# Side-chain replacements in a nanobody against a bacterial acyltransferase domain protein

The target is a bacterial phospholipid/glycerol acyltransferase domain-containing protein.

Target sequence: MKDIKITDNHPVKKRKKLGPIGRFLLKLVNWNIVGNLPDKKRIIIASAPHSSTFDAIYAYFVCLAVDLKFYFLGSVSMFTRIVVPLPFKKNPDKLGIPHPFGAFQNKRLIEFGGIPVWRAKSTGVTQQVIEQLETKEKFILYLTVEGEMKTNQTIKSGFHYIGKALDATIVPTKIDYKNRRFELMDVLELTDSVEVDKEALMDRYHLVQGKNKTFFKPGSK

Starting nanobody, numbered sequentially along the chain: QLQLVESGGGLVQPGGSLRLSCEASGFPLELLSIGWYRQAPGKQRELVAYITLKGNTIYADSVKGRFTISRDNAKNTVYLQMNSLRPEDTAIYYCAKAMIIGGRIEPSYWGKGTPVTVSS

Structure prediction before any mutation:
Amino acid sequence: MKDIKITDNHPVKKRKKLGPIGRFLLKLVNWNIVGNLPDKKRIIIASAPHSSTFDAIYAYFVCLAVDLKFYFLGSVSMFTRIVVPLPFKKNPDKLGIPHPFGAFQNKRLIEFGGIPVWRAKSTGVTQQVIEQLETKEKFILYLTVEGEMKTNQTIKSGFHYIGKALDATIVPTKIDYKNRRFELMDVLELTDSVEVDKEALMDRYHLVQGKNKTFFKPGSK
Amino acid sequence: QLQLVESGGGLVQPGGSLRLSCEASGFPLELLSIGWYRQAPGKQRELVAYITLKGNTIYADSVKGRFTISRDNAKNTVYLQMNSLRPEDTAIYYCAKAMIIGGRIEPSYWGKGTPVTVSS
Repeated sequence: MKDIKITDNHPVKKRKKLGPIGRFLLKLVNWNIVGNLPDKKRIIIASAPHSSTFDAIYAYFVCLAVDLKFYFLGSVSMFTRIVVPLPFKKNPDKLGIPHPFGAFQNKRLIEFGGIPVWRAKSTGVTQQVIEQLETKEKFILYLTVEGEMKTNQTIKSGFHYIGKALDATIVPTKIDYKNRRFELMDVLELTDSVEVDKEALMDRYHLVQGKNKTFFKPGSK
Repeated sequence: QLQLVESGGGLVQPGGSLRLSCEASGFPLELLSIGWYRQAPGKQRELVAYITLKGNTIYADSVKGRFTISRDNAKNTVYLQMNSLRPEDTAIYYCAKAMIIGGRIEPSYWGKGTPVTVSS
């Protein structure tokens, strides 16, 4: 694993560094991270394509290995419930099975950087994220940008609006399953057009995956 | 393009009131935290009032109890209600996109300003 350059502008984990453990776990699962973070205080890692729940585990190991504080989104179900792939899922805010240690789980996930979002709330997810991050001097937000559209070429708008509202720097990040790595790419400069920025972001992922393949297969489900 | 346009300035007598408006366009106001600043002749810009996305407010000591900042996201507008105006409040008033960074309120984008003159 190549060392990520950490600067004074980056949000580091305090007190207890688990870097050696994270690096060991990455070696155990044969995953890596490549590229560099920009020297910026407020960063959005715009990641794609996601193919399985194991991507979250690999991302967590990277977070341990680099000793950086990362924020990530999760439905409120993830914070208080045992979320399992069960066939009876109706309310996106009530997935999984409740359990008596839910309050402890919620506290732990928030401590690790989890940002709970309510998808059924009238306040949109974008506003909820901005409200939770607007007072933080430094942050790295891990954000999945894929949409659940009829094509695998759809990008959500959140990276654009969160980035502009919080003056955050966008780092496109490819999840490269062939080479088993997360690839931090060059900064994407946001424009005033969300649609131009979506196209620019899609081009980044398309070029990295090769010219004749979508990046949403086969685990893009 | 985000644009912030201030209005409502003018000439007012001491003890009078004015309401300034800052209308945002090109970006949703509900996603922004906004500060009102002022610049008196020969002085540097200073923060007057600040409002977060959730509506939490911060005021300069010199205006506490006299000025009120508010937002109406449906109208894409932030207001500064200025009561009990004094000659010392004479300045150009600016609306700005701002965030709290390191305990300080840091502006990143400015409107063009609206002049306020308080004199008899």

Every structure here is predicted, and every outcome comes from comparing computed interfaces, not from measurement.

1. What does S33N do in the nanobody's CDR1 loop? This mutant ranks far lower than the starting design. Ser33 makes a hydrogen bond to the target's Glu134, whereas the asparagine version cannot be placed on the target with confidence. Asparagine can also donate hydrogen bonds, but its amide is bulkier and reaches farther, so the site may depend on the compact geometry of a hydroxyl.

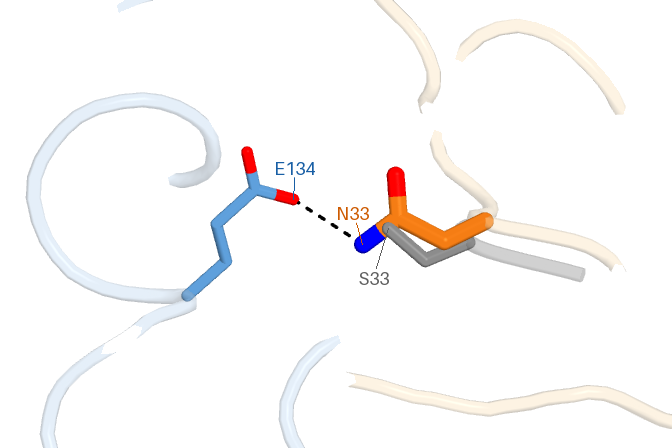
S33N beside target Glu134, with the old side chain in gray, the new one in orange and the target in blue. The close-ups each come from a single predicted structure, whose polar contacts are dashed; only those that persist from model to model count as bonds in the text.

2. How does F27Y, which adds a hydroxyl to a CDR1 ring, compare with the start? It is computed to be strongly unfavorable. Phe27 rests against the target's helical residues Tyr161, Lys164 and Ala165, and with tyrosine no reliable arrangement of the complex emerges. The hydroxyl may crowd the helix, or become buried without a hydrogen-bonding partner.

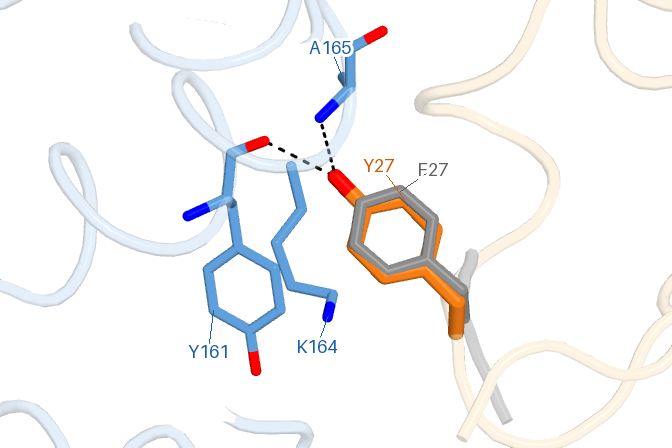
F27Y with target Tyr161, Lys164 and Ala165.

3. What happens when L31V shortens another CDR1 side chain? The design ranks much worse. Leu31 touches the target's Thr126, Gln127, Ile130 and Tyr161, spanning two helical stretches, while the valine mutant's position on the target is uncertain. Valine is still hydrophobic, but it branches closer to the backbone and probably cannot fill the same space.

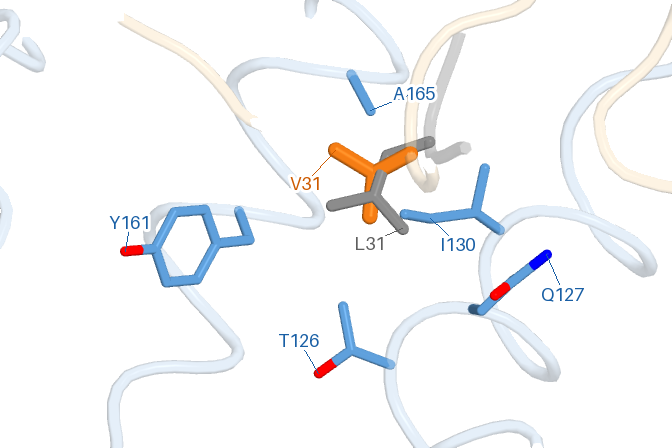
L31V among target Thr126, Gln127, Ile130, Tyr161 and Ala165.

4. Where does P28E, also in CDR1, land? It ranks lower, and the start remains the running best. Pro28 lies against the target's Tyr161, but the glutamate version gives no trustworthy placement from which to read contacts. Proline stiffens a loop and pairs well with aromatic rings, and a flexible, charged side chain plausibly gives up both advantages.

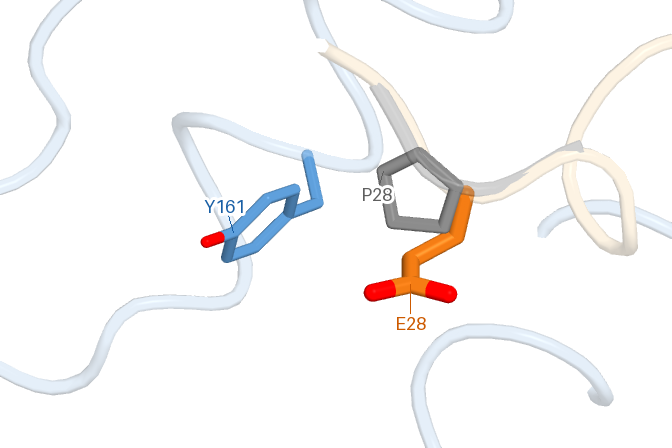
P28E, laid onto the earlier design's pose, with target Tyr161.

5. Does I100L, a swap between isomers in CDR3, matter? Yes, it ranks better and becomes the running best. Isoleucine and leucine alike only graze the target's Glu134 and Thr135, so the contacts do not explain the gain. Moving the branch away from the backbone might suit the loop's shape.

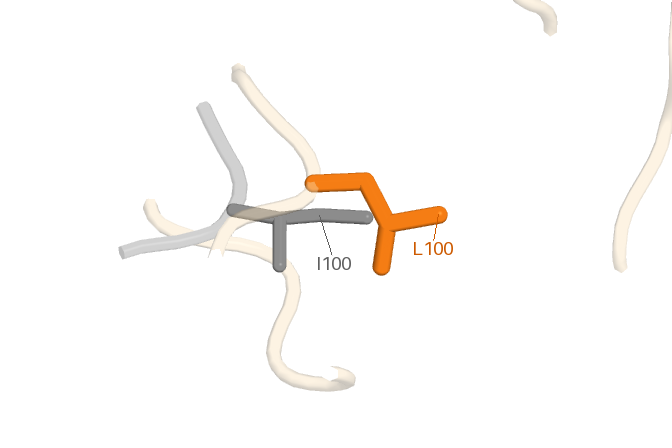
I100L, with no target residue close enough to be drawn.

6. With Leu100 in place, what is the effect of S108G in CDR3? The replacement is computed to be unfavorable and is dropped. Ser108 hydrogen-bonds to the target's Asp167, while glycine makes no lasting contact. The nanobody's Met99 picks up packing against Asp167, but that apparently does not make up for the lost hydroxyl or a looser backbone.

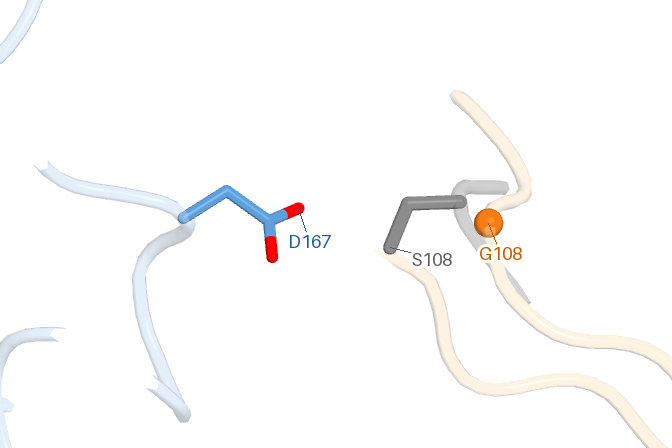
S108G next to target Asp167.

7. How does L53R fare in CDR2? It ranks far below the running best and is set aside. Leu53 sits against the target's Ile130 and Glu131, and with arginine the prediction no longer settles on a dependable complex. Although the nearby glutamate could pair with a positive charge, covering Ile130 with a compact nonpolar group seems to matter more.

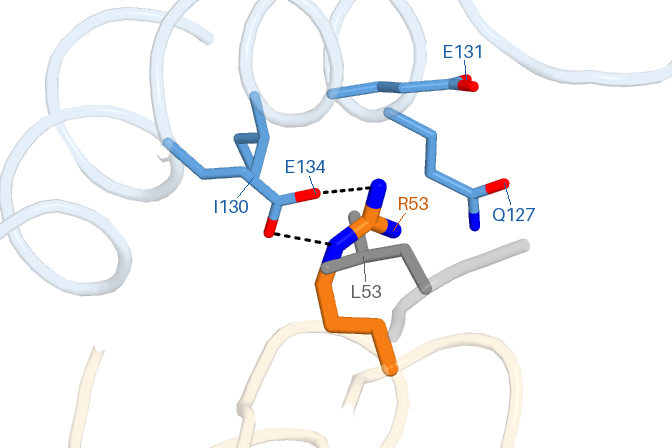
L53R with target Gln127, Ile130, Glu131 and Glu134.

8. What comes of I101L in CDR3? The ranking is essentially unchanged, so Ile101 stays. Isoleucine leans on the target's Glu137, whereas leucine leans on Thr135 in the same loop. One contact appears to be traded for another of similar worth.

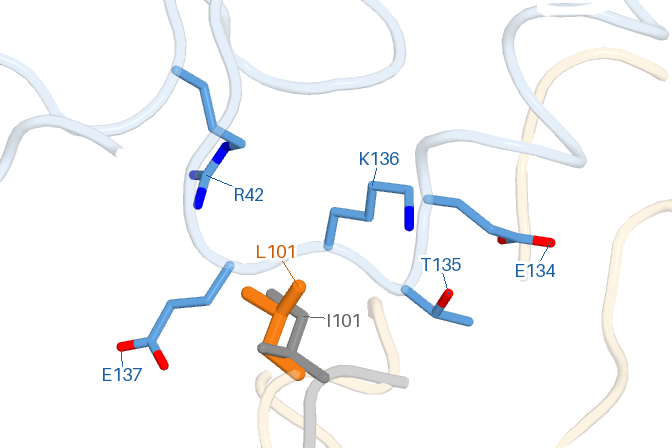
I101L with target Arg42 and the stretch from Glu134 to Glu137.

9. What if E106R reverses a charge in CDR3? This mutant ranks higher, and Arg106 joins Leu100 in the running best. Neither the old glutamate nor the new arginine holds a consistent target contact at this stage, though the nanobody's Met99 gains packing against the target's Glu134. The benefit may be indirect, from a shift in the loop or a better charge match to a site with several acidic residues.

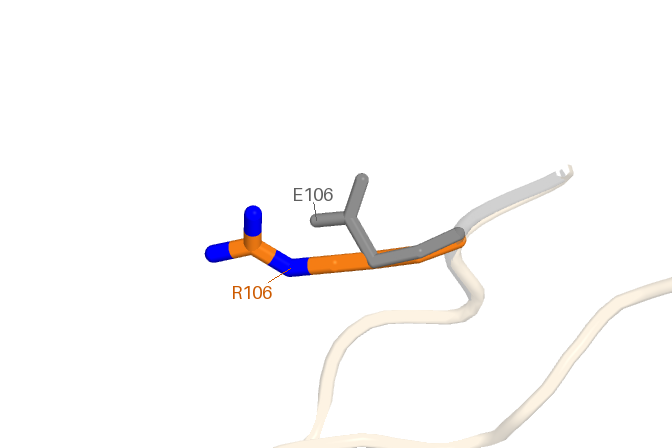
E106R, with no target residue near enough to appear.

10. How does the design respond to M99S in CDR3? It ranks far worse, and methionine is retained. Met99 fits against the target's Arg42, Glu134 and Leu166, while serine just brushes the first two and loses Leu166. The long, flexible methionine probably fills a space between the leucine and the carbon stems of the charged residues, which a small polar group leaves empty.

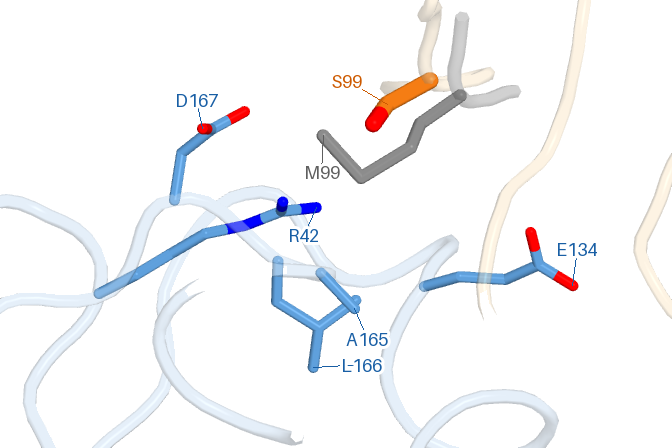
M99S among target Arg42, Glu134, Ala165, Leu166 and Asp167.

11. What does trimming one carbon from CDR3 with I101V do? It is computed to be unfavorable, so isoleucine stays again. Both side chains rest against the target's Glu137, leaving no obvious lost partner to blame. Since leucine is tolerated here and valine ranks lower, side-chain volume may count for more than branching.

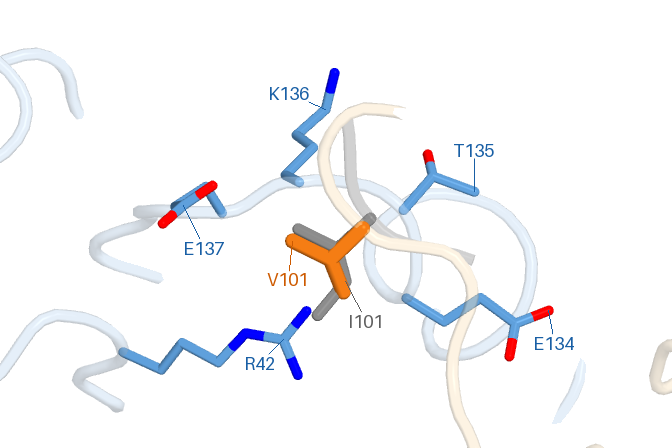
I101V alongside target Arg42, Glu134, Thr135, Lys136 and Glu137.

12. Where does T52N in CDR2 rank? It ranks better than the running best and is carried forward. Both threonine and asparagine make only glancing contact with the target's Glu134, so the cause is not evident from the interface. One possibility is that asparagine shapes CDR2 in a way that helps position the neighboring Leu53.

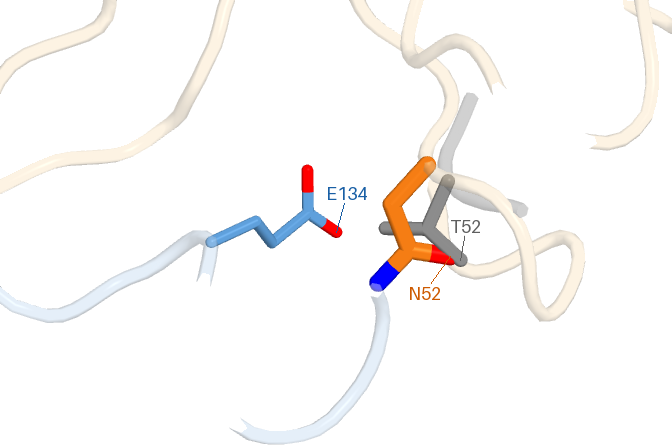
T52N near target Glu134.

13. What follows when E30V removes a charge from CDR1? The mutant ranks about level with the running best, which keeps Glu30. Either side chain merely skims the target's Gln127. Similar results from such different chemistry suggest that this position contributes little to the interface.

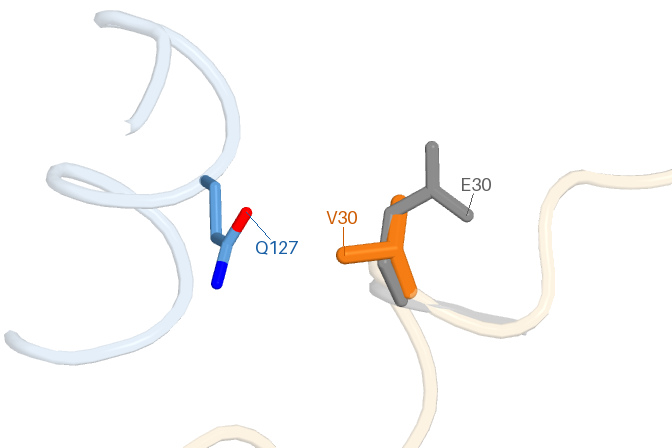
E30V near target Gln127.

14. Does R106K, exchanging one positive CDR3 residue for another, change anything? It is computed to be roughly neutral, and arginine is kept. In the running best, Arg106 now forms a salt bridge with the target's Glu137, while also lying near the like charge of the target's Lys41. Lysine keeps the bridge without that close approach. With glutamate ranking lower earlier, positive charge seems more important here than the group that carries it.

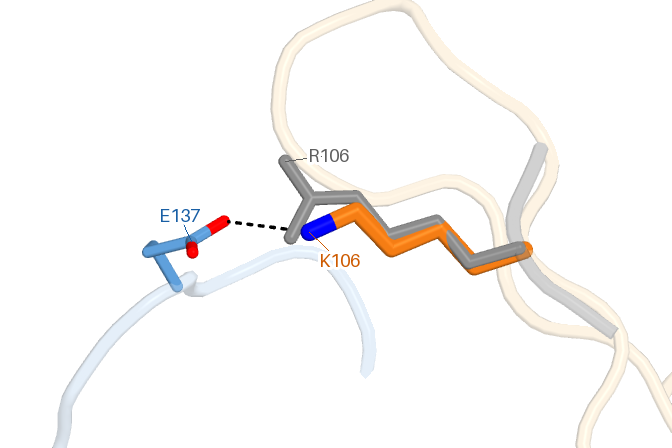
R106K beside target Glu137.

The best design overall combines I100L, E106R and T52N. It ranks far higher than the start, and its interface is predicted with confidence.

Final sequence: QLQLVESGGGLVQPGGSLRLSCEASGFPLELLSIGWYRQAPGKQRELVAYINLKGNTIYADSVKGRFTISRDNAKNTVYLQMNSLRPEDTAIYYCAKAMLIGGRIRPSYWGKGTPVTVSS

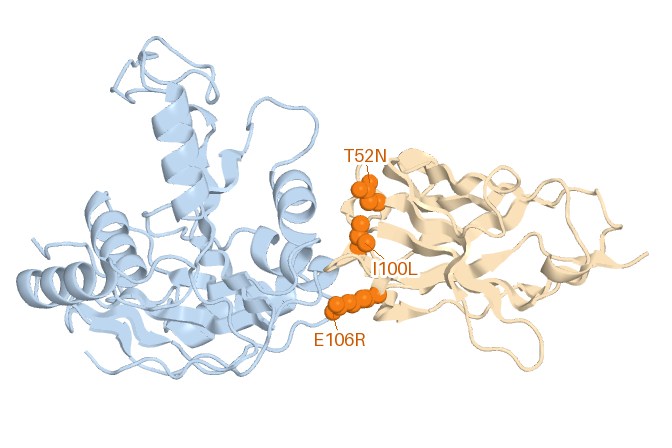
The whole final complex, with the target in pale blue, the nanobody in pale orange and the side chains from T52N, I100L and E106R as orange spheres.

For this target, the predictions favor closely fitted nonpolar side chains over the helices. The nanobody's Phe27, Pro28 and Leu31 gather around the target's Tyr161, its Leu31 and Leu53 cover the target's Ile130, and its Met99 reaches the target's Arg42 and Leu166. Nanobody position 101 does best with the bulk of isoleucine or leucine.

Around that packing, the predictions favor polar partners for the target's acidic residues: small hydroxyls at nanobody positions 33 and 108 for Glu134 and Asp167, and a positive charge at 106 near Glu137. The nanobody's Lys97 also forms a modelled salt bridge to Asp167, though no mutant tests it. At the margins, Leu100 and Asn52 are preferred despite making little contact.

The replacements to avoid, by these predictions, are those that shrink nanobody positions 31, 99, 101 or 108, enlarge Ser33 to asparagine, add a hydroxyl to Phe27, or put a charged residue in place of Pro28 or Leu53. All three computed gains come from positions that have little or no target contact when replaced.